A minibinder against a Nostoc histidine kinase

The binder covered a patch of a Nostoc histidine kinase made up of several strands, short helical segments and the loops between them. This surface mixed hydrophobic side chains with glycines, small polar residues and charged groups.

Target sequence: MTSDIKPIFAILTDEGSAIDWNRLLTEILNAFDCSTGSIHTLDQDSQLLHLKAYQGIPELLLPKMTLIPIGKGMAGVAAERKRPVQICNLQTDESGVARPSAKETKVEGSIAVPLMLNGRLHGILGIAKPVPYEFTPQEEETLIEIGEAISWKIVS

Starting binder sequence: NPEEEIRQFLFWAIDLGLIDPAMGAKSFKDYTKEEFQKVLDDLKKNLSPSEYEKAKKFLEEFRKKLQ

Here is the predicted structure of the unmutated complex.
């Protein structure tokens, strides 16, 4: 269930402020009823995704989240493909071989969405639920629009 | 909440490619000894020694609480 996205766009359209990345992530998680997430921005020179905000990520794994190469993990794959990637779709698209436990089971919902503007990648937004869930096309479109607004704010 | 913490750990470990995604098919409390060892073996391959020791301690402590 998607609730009100107005707080997200209030942050992104505030001309007088730099992005408060942690607050932005919190409002996105609230709007999509998600418990975990992250925002990475792309360093155009190094082509590495740099962690800007996170919630619900274990500190034990944080060193692995800080710098992500394009193509690595869900975030890196979404960056490489320049399209949203959901955990359930990743298993189907990637292997070609059925994994009954992963494919047929109650995989917690997770989506990685590239932050795109004018065909250029600026970052990755990842969000996840603590329950089995597949994000709808409408939810994907809304997340893509949020990603475009974030990208616009990054370049402005 | 320790149960939420272990769930989040395993989820992100799978997401980052640090352990076999098949481990997400059932709850950590239901892992056999062999499945638990498989997770530890995978983490040892993919984490630095210091990261591995912290992860091992974390997972072992939670598994003991479920006994």
């Amino acid at each position: 269930m998607t609730s009100d996205i107005k707080p997200i766009f209030a942050i992104l359209t505030d001309e007088g402020s730099a992005i408060d990345w942690n607050r932005l992530l919190t409002e996105i998680l609230n709007a999509f009823d998600c418990s975990t997430g992250s925002i990475h921005t792309l360093d155009q020179d190094s082509q590495l995704l740099h962690l800007k905000a996170y919630q619900g990520i274990p500190e034990l794994l944080l060193p692995k989240m800080t710098l992500i190469p394009i193509g690595k993990g869900m975030a890196g794959v979404a960056a490489e493909r320049k399209r949203p990637v959901q955990i359930c779709n990743l298993q189907t698209d990637e292997s070609g071989v059925a994994r009954p436990s992963a494919k047929e089971t109650k995989v917690e919902g997770s989506i990685a969405v590239p932050l795109m503007l004018n065909g250029r990648l600026h970052g990755i937004l990842g969000i996840a639920k603590p329950v089995p869930y597949e994000f709808t096309p409408q939810e994907e479109e809304t997340l893509i629009e949020i990603g475009e607004a974030i990208s616009w704010k990054i370049v402005s | 909440n320790p149960e939420e913490e272990i769930r989040q750990f395993l989820f992100w470990a799978i997401d980052l490619g640090l352990i076999d995604p098949a481990m997400g098919a059932k709850s950590f409390k239901d892992y056999t000894k062999e499945e638990f060892q498989k997770v530890l073996d995978d983490l040892k391959k993919n984490l630095s020694p210091s990261e591995y020791e912290k992860a091992k301690k974390f997972l072992e402590e939670f598994r003991k609480k479920l006994q």

The 67-residue minibinder initially met the target mainly through helix 1, with further contacts from helices 3 and 4 and their connecting loop to target Leu60 and Lys64. Each candidate was made from the working design, the best one up to that point, and compared with it. All structures and binding effects here were computed rather than measured, and may be mistaken.

The Q8R candidate's predicted affinity rose above that of the starting design. In helix 1, the binder's Gln8 had rested against target Gly56, whereas arginine formed a salt bridge with target Glu108. Pairing a long, positive side chain with an acidic loop residue plausibly explained the gain, although binder Arg7 and Phe11 also picked up contacts with target Val107. Q8R was kept.

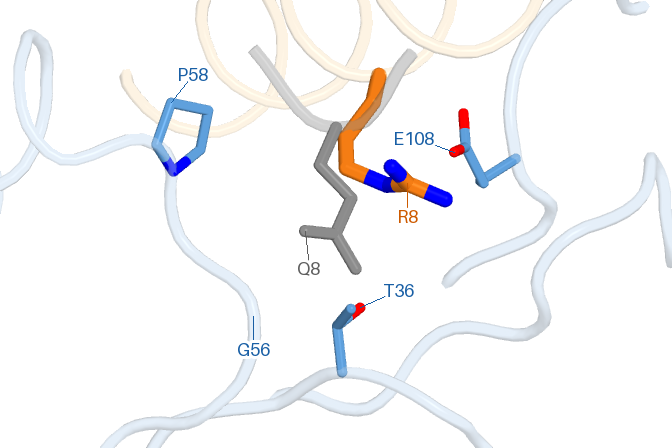
Q8R, with the old side chain in gray, the new one in orange, and target Thr36, Gly56, Pro58 and Glu108 in blue. In every panel, a dashed line is a polar contact in that particular model; the description keeps to bonds found in a majority of the models.

Per the model, P21I+L47M probably boosted affinity for the target. In binder helix 2, Pro21 had touched target Leu90 and Gln91. Isoleucine gave up a backbone hydrogen bond to Gln91 but extended the packing to target Ile87, a reasonable fit for a branched hydrophobic residue. In the loop after helix 3, binder Leu47 had leaned on target Lys64, which methionine only grazed. The contacts pointed toward position 21, but neither mutation was tested alone. Both were carried forward.

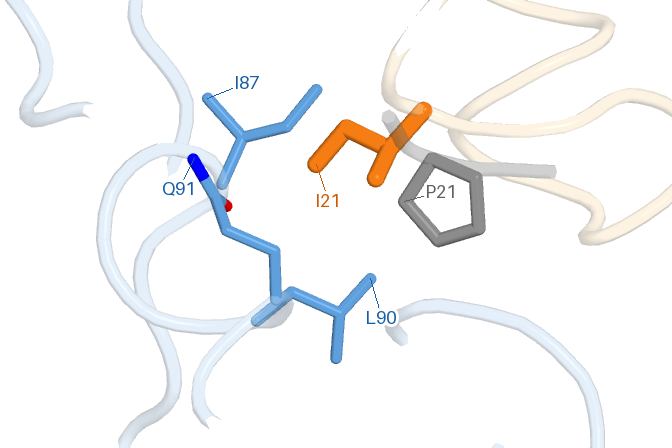
P21I beside target Ile87, Leu90 and Gln91.

The predicted effect of A13P was to reduce binding sharply. The binder's Ala13 had only brushed target Leu61, yet with proline there the binder could not be placed with confidence. Proline lacks the backbone amide hydrogen that a helix relies on, so it likely distorted helix 1, which bore most of the interface. Alanine stayed.

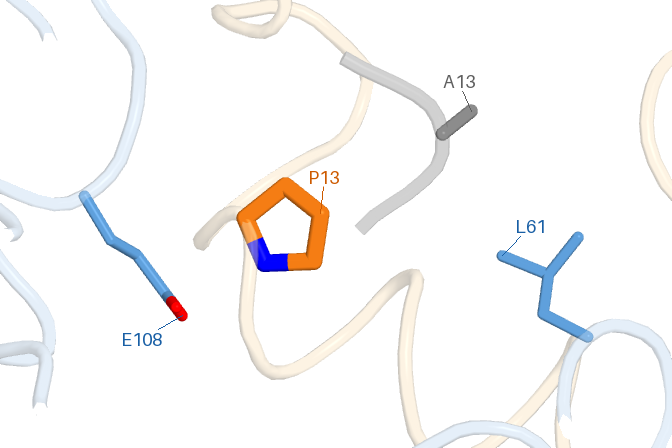
A13P laid onto the earlier design's pose, with target Leu61 and Glu108.

With R8Q+G17S, modelled affinity sank far below the working design's. Binder Arg8, by then lying against target Pro58, became a glutamine that hydrogen-bonded to the backbone of target Lys129. Binder Gly17, in the loop after helix 1, had skimmed target Lys72 and Gly73, and serine found no lasting contact. The binder shifted, and its Phe11 lost target Glu108 and Ala128. The loop may have needed glycine's backbone freedom, but either mutation could have been responsible, and both were dropped.

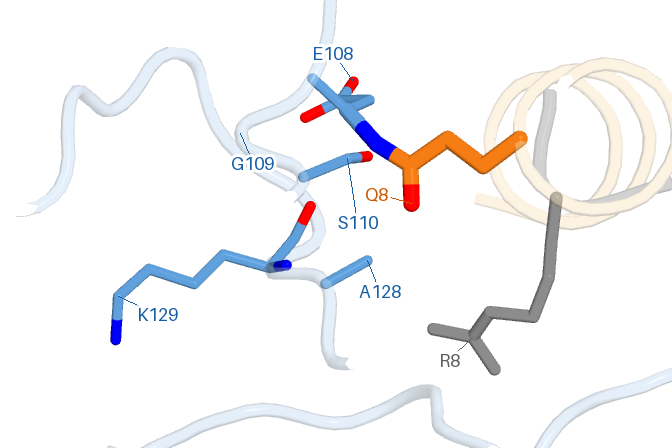
R8Q, with the old binder laid onto the new pose, near target Glu108, Ser110, Ala128 and Lys129.

According to the model, F11L+L18M probably lowered affinity a great deal. On helix 1, binder Phe11 had spanned target Ile87, Glu108, Ser110 and Ala128, while binder Leu18 in the following loop met target Lys64. The candidate had no reliable pose from which to read new contacts. Leucine may have been too short to replace the ring, though the loop mutation could also have contributed. Neither was kept.

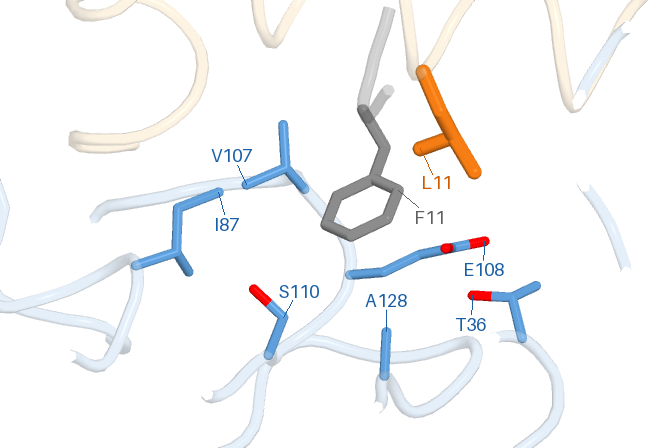
F11L laid onto the earlier design's pose, among target Ile87, Val107, Glu108, Ser110 and Ala128.

R8M did essentially nothing to predicted binding. The binder's Arg8 had been in contact with target Pro58, and methionine settled on target Thr36 instead, while binder Gly24 lost its backbone hydrogen bonds to target Thr105 and Lys106. Arginine showed no salt bridge in the working design at this stage, which may explain why another long side chain served about as well. Arg8 remained.

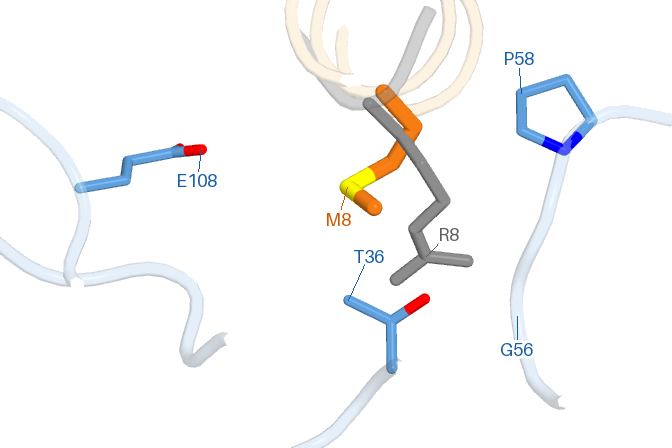
R8M with target Thr36, Gly56, Pro58 and Glu108.

The D15Y+S27E candidate's computed affinity climbed above that of the working design. Binder Asp15, on helix 1, had packed against target Met74 and shared a backbone hydrogen bond with it. Tyrosine extended both interactions to target Ala75 and reached target Gly126 in a strand, touching it and hydrogen-bonding to its backbone. A ring tipped with a hydroxyl seemed well suited to a site offering nonpolar surface and an accessible backbone. In a binder loop, Glu27 lay against target Lys106, which serine had scarcely reached, and binder Arg8 regained its salt bridge. Both mutations were adopted, with their separate shares unknown.

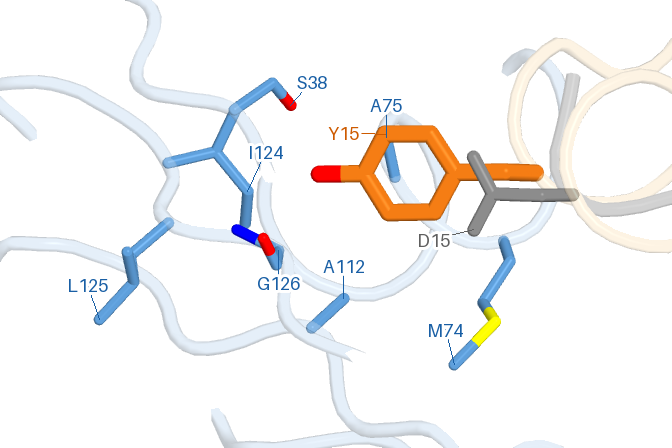
D15Y among target Ser38, Met74, Ala75, Ala112 and Gly126.

Per the model, G24L probably did not alter affinity. Gly24 in binder helix 2 had made only glancing contact with target Val107, and leucine packed against both Val107 and Ile87 of the target. The contacts did not explain why this added hydrophobic packing brought no benefit. Glycine was retained.

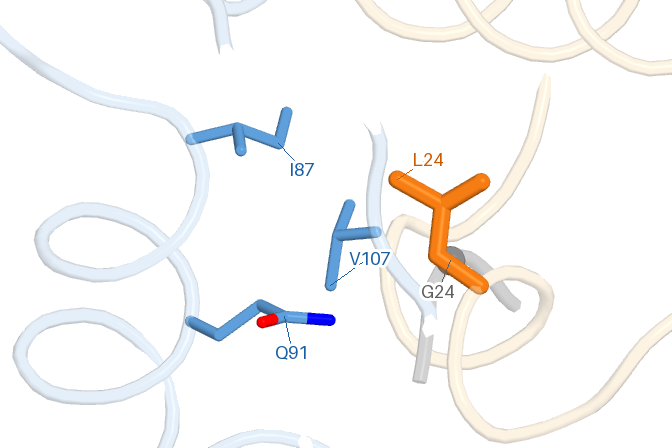
G24L next to target Ile87, Gln91 and Val107.

What Y15D+E27Y did to predicted binding was reduce it greatly. Back at binder position 15, aspartate held on to target Met74 but lost the tyrosine's packing and hydrogen bonds with target Ala75 and Gly126. At loop position 27, tyrosine still lay against target Lys106, though without a complementary charge. Losing Tyr15 looked the likelier cause, but the pair did not isolate it. The working design was unchanged.

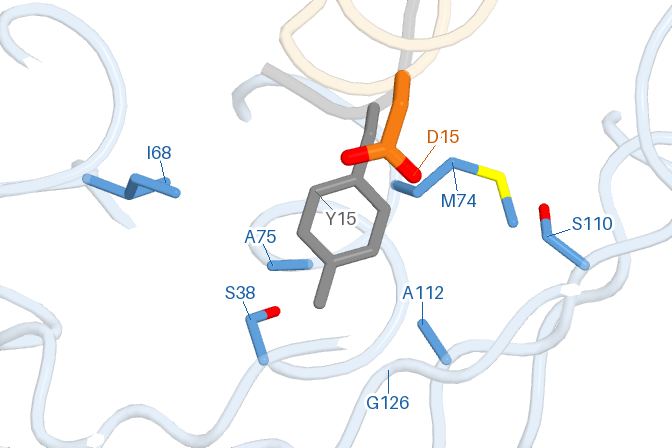
Y15D with target Met74, Ala75, Ala112 and Gly126.

The K64R candidate's expected affinity stayed level with the working design's. This was the binder's own Lys64, in helix 4, and neither it nor the arginine engaged the target steadily. A swap that preserved charge away from the interface presumably had little to act on, and it was not adopted.

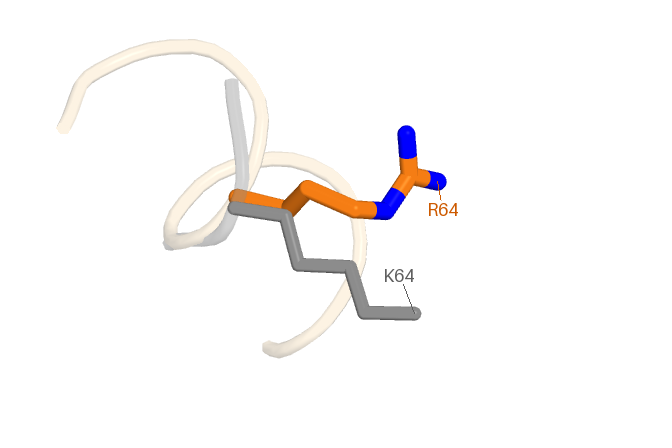
K64R on the binder, with no target residue close enough to be drawn.

The model indicated that K26L probably lowered affinity steeply. The binder's loop residue Lys26 had lightly touched target Lys106, whereas leucine sat against target Thr105 and Val107. Elsewhere, binder Ile21 lost target Leu90, and binder Asn46 lost its hydrogen bond to target Lys72. The new local packing may have pulled the binder away from those partners, though the size of the drop was hard to explain from contacts alone. Lys26 stayed.

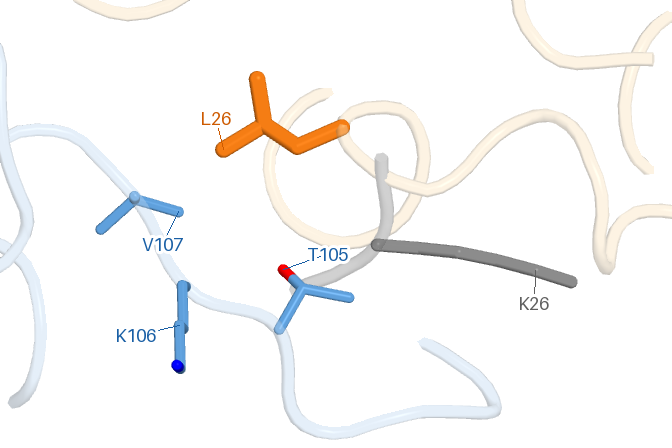
K26L beside target Thr105, Lys106 and Val107.

The computed effect of G17V+L18W was a large loss of binding. In the loop after helix 1, binder Gly17 had sat at the edge of target Lys72 and Gly73, and binder Leu18 against target Lys64. No trustworthy pose emerged for the candidate. A branched valine and a bulky tryptophan may have strained or crowded this turn, and both were discarded.

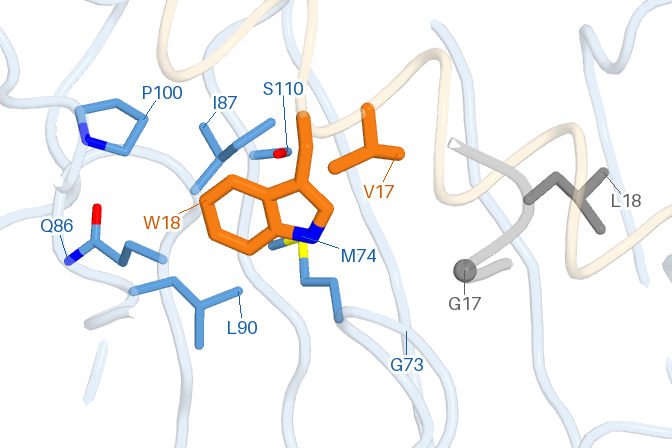
G17V+L18W laid onto the earlier design's pose, near target Gly73, Met74, Ile87 and Leu90.

With D20I, predicted affinity fell far below the working design's. The binder's Asp20 had no stable contact with the target, yet replacing it left the binder's placement uncertain, so lost contacts offered no explanation. Aspartate just before a helix often caps its exposed backbone amides, and isoleucine could not have done that for helix 2. The mutation was rejected.

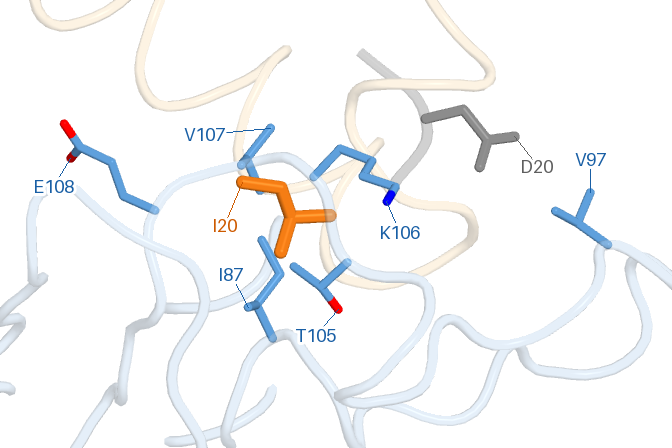
D20I laid onto the earlier design's pose, with target Ile87, Thr105, Lys106 and Val107.

Per the model, W12M+L16Q probably lowered affinity. On helix 1, binder Trp12 had hydrogen-bonded to target Thr36 and covered the strand from Thr36 to Ser38. Methionine kept the contacts with target Ile57, Pro58 and Met65 but lost that strand. Binder Gln16 preserved leucine's packing against target Lys64, Met65 and Ile68, and added hydrogen bonds to the backbone of target Leu61 and Met65. Those bonds apparently did not repay the loss of the broad ring, the cost of burying a polar group, or both. Neither mutation was retained.

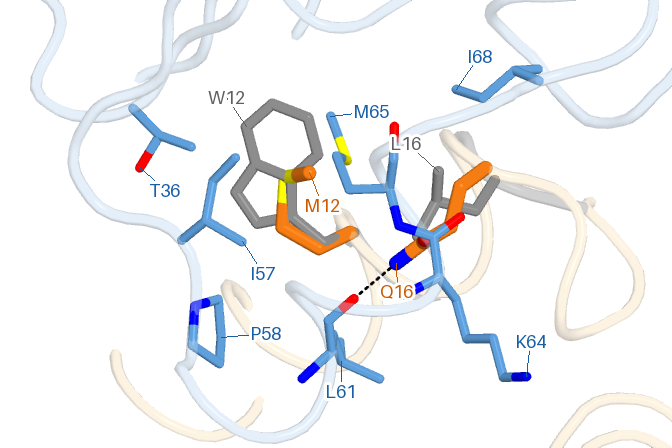
W12M+L16Q among target Thr36, Ile57, Pro58, Leu61, Lys64, Met65 and Ile68.

I21H made essentially no difference to modelled binding. Ile21 in binder helix 2 had rested on target Ile87 and Leu90. Histidine exchanged Ile87 for target Gln91 and hydrogen-bonded to the Leu90 backbone, so a polar gain may have balanced a hydrophobic loss. Isoleucine was left in place.

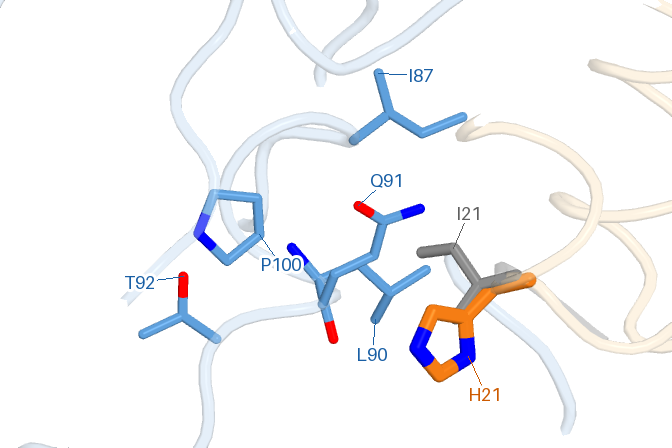
I21H near target Ile87, Leu90 and Gln91.

The F11M candidate's predicted affinity rose above the working design's. On binder helix 1, methionine kept phenylalanine's contacts with target Glu108 and Ser110 and traded target Ala128 for Val107. Binder Ile14 gained target Met74 and binder Met47 gained target Lys64, although binder Arg8 lost hydrogen bonds to target Ser35 and Gly56. A long, flexible side chain may have let the helix settle more comfortably than the rigid ring had. F11M was kept.

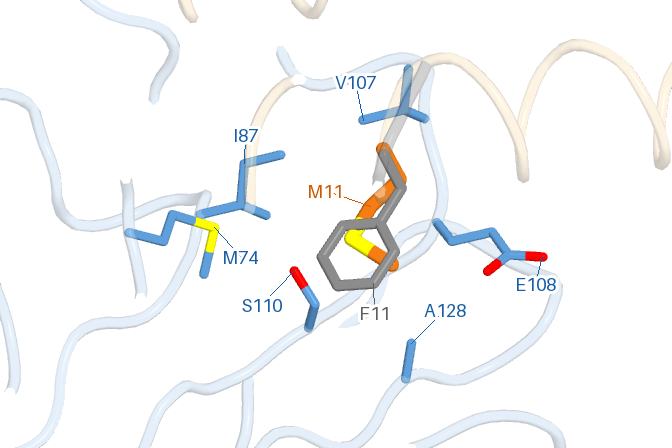
F11M among target Val107, Glu108, Ser110 and Ala128.

The best design overall carried Q8R+F11M+D15Y+P21I+S27E+L47M. It was predicted to bind far better than the starting design, and its interface was modelled with confidence.

Final binder sequence: NPEEEIRRFLMWAIYLGLIDIAMGAKEFKDYTKEEFQKVLDDLKKNMSPSEYEKAKKFLEEFRKKLQ

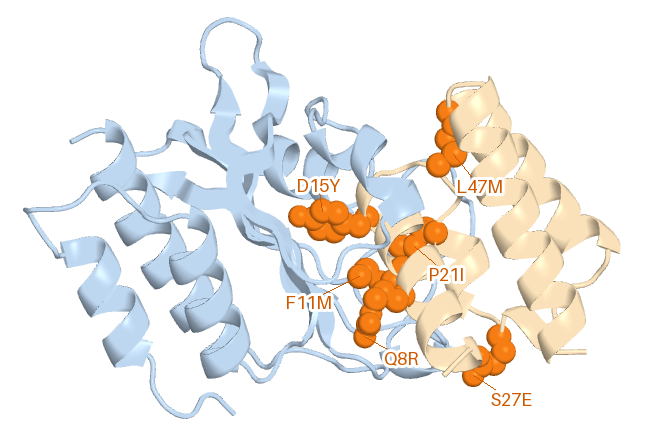
The whole final complex, with the target in pale blue, the binder in pale orange, and side chains that differ from the start as orange spheres.

Against this target, the predictions favored an interface carried by binder helix 1. Position 8 suited a long side chain, with arginine able to pair with target Glu108, and position 11 suited a flexible methionine against target Val107 and Ser110. The preferred designs had large aromatics able to hydrogen-bond to the strands, Trp12 to target Thr36 and Tyr15 to target Gly126, with a hydrophobic Leu16 alongside, although the evidence for these came from paired mutations. Around that core, binder position 21 accepted isoleucine or histidine against target Leu90, while Glu27 and Met47 met target Lys106 and Lys64, respectively.

The predictions disfavored proline within helix 1, the paired changes that replaced binder Gly17 or Leu18, and hydrophobic replacements for the binder's loop residues Asp20 and Lys26. Extra hydrophobic contact was not enough in itself: the favored designs fitted helix 1 closely to the target while leaving the turn after it intact.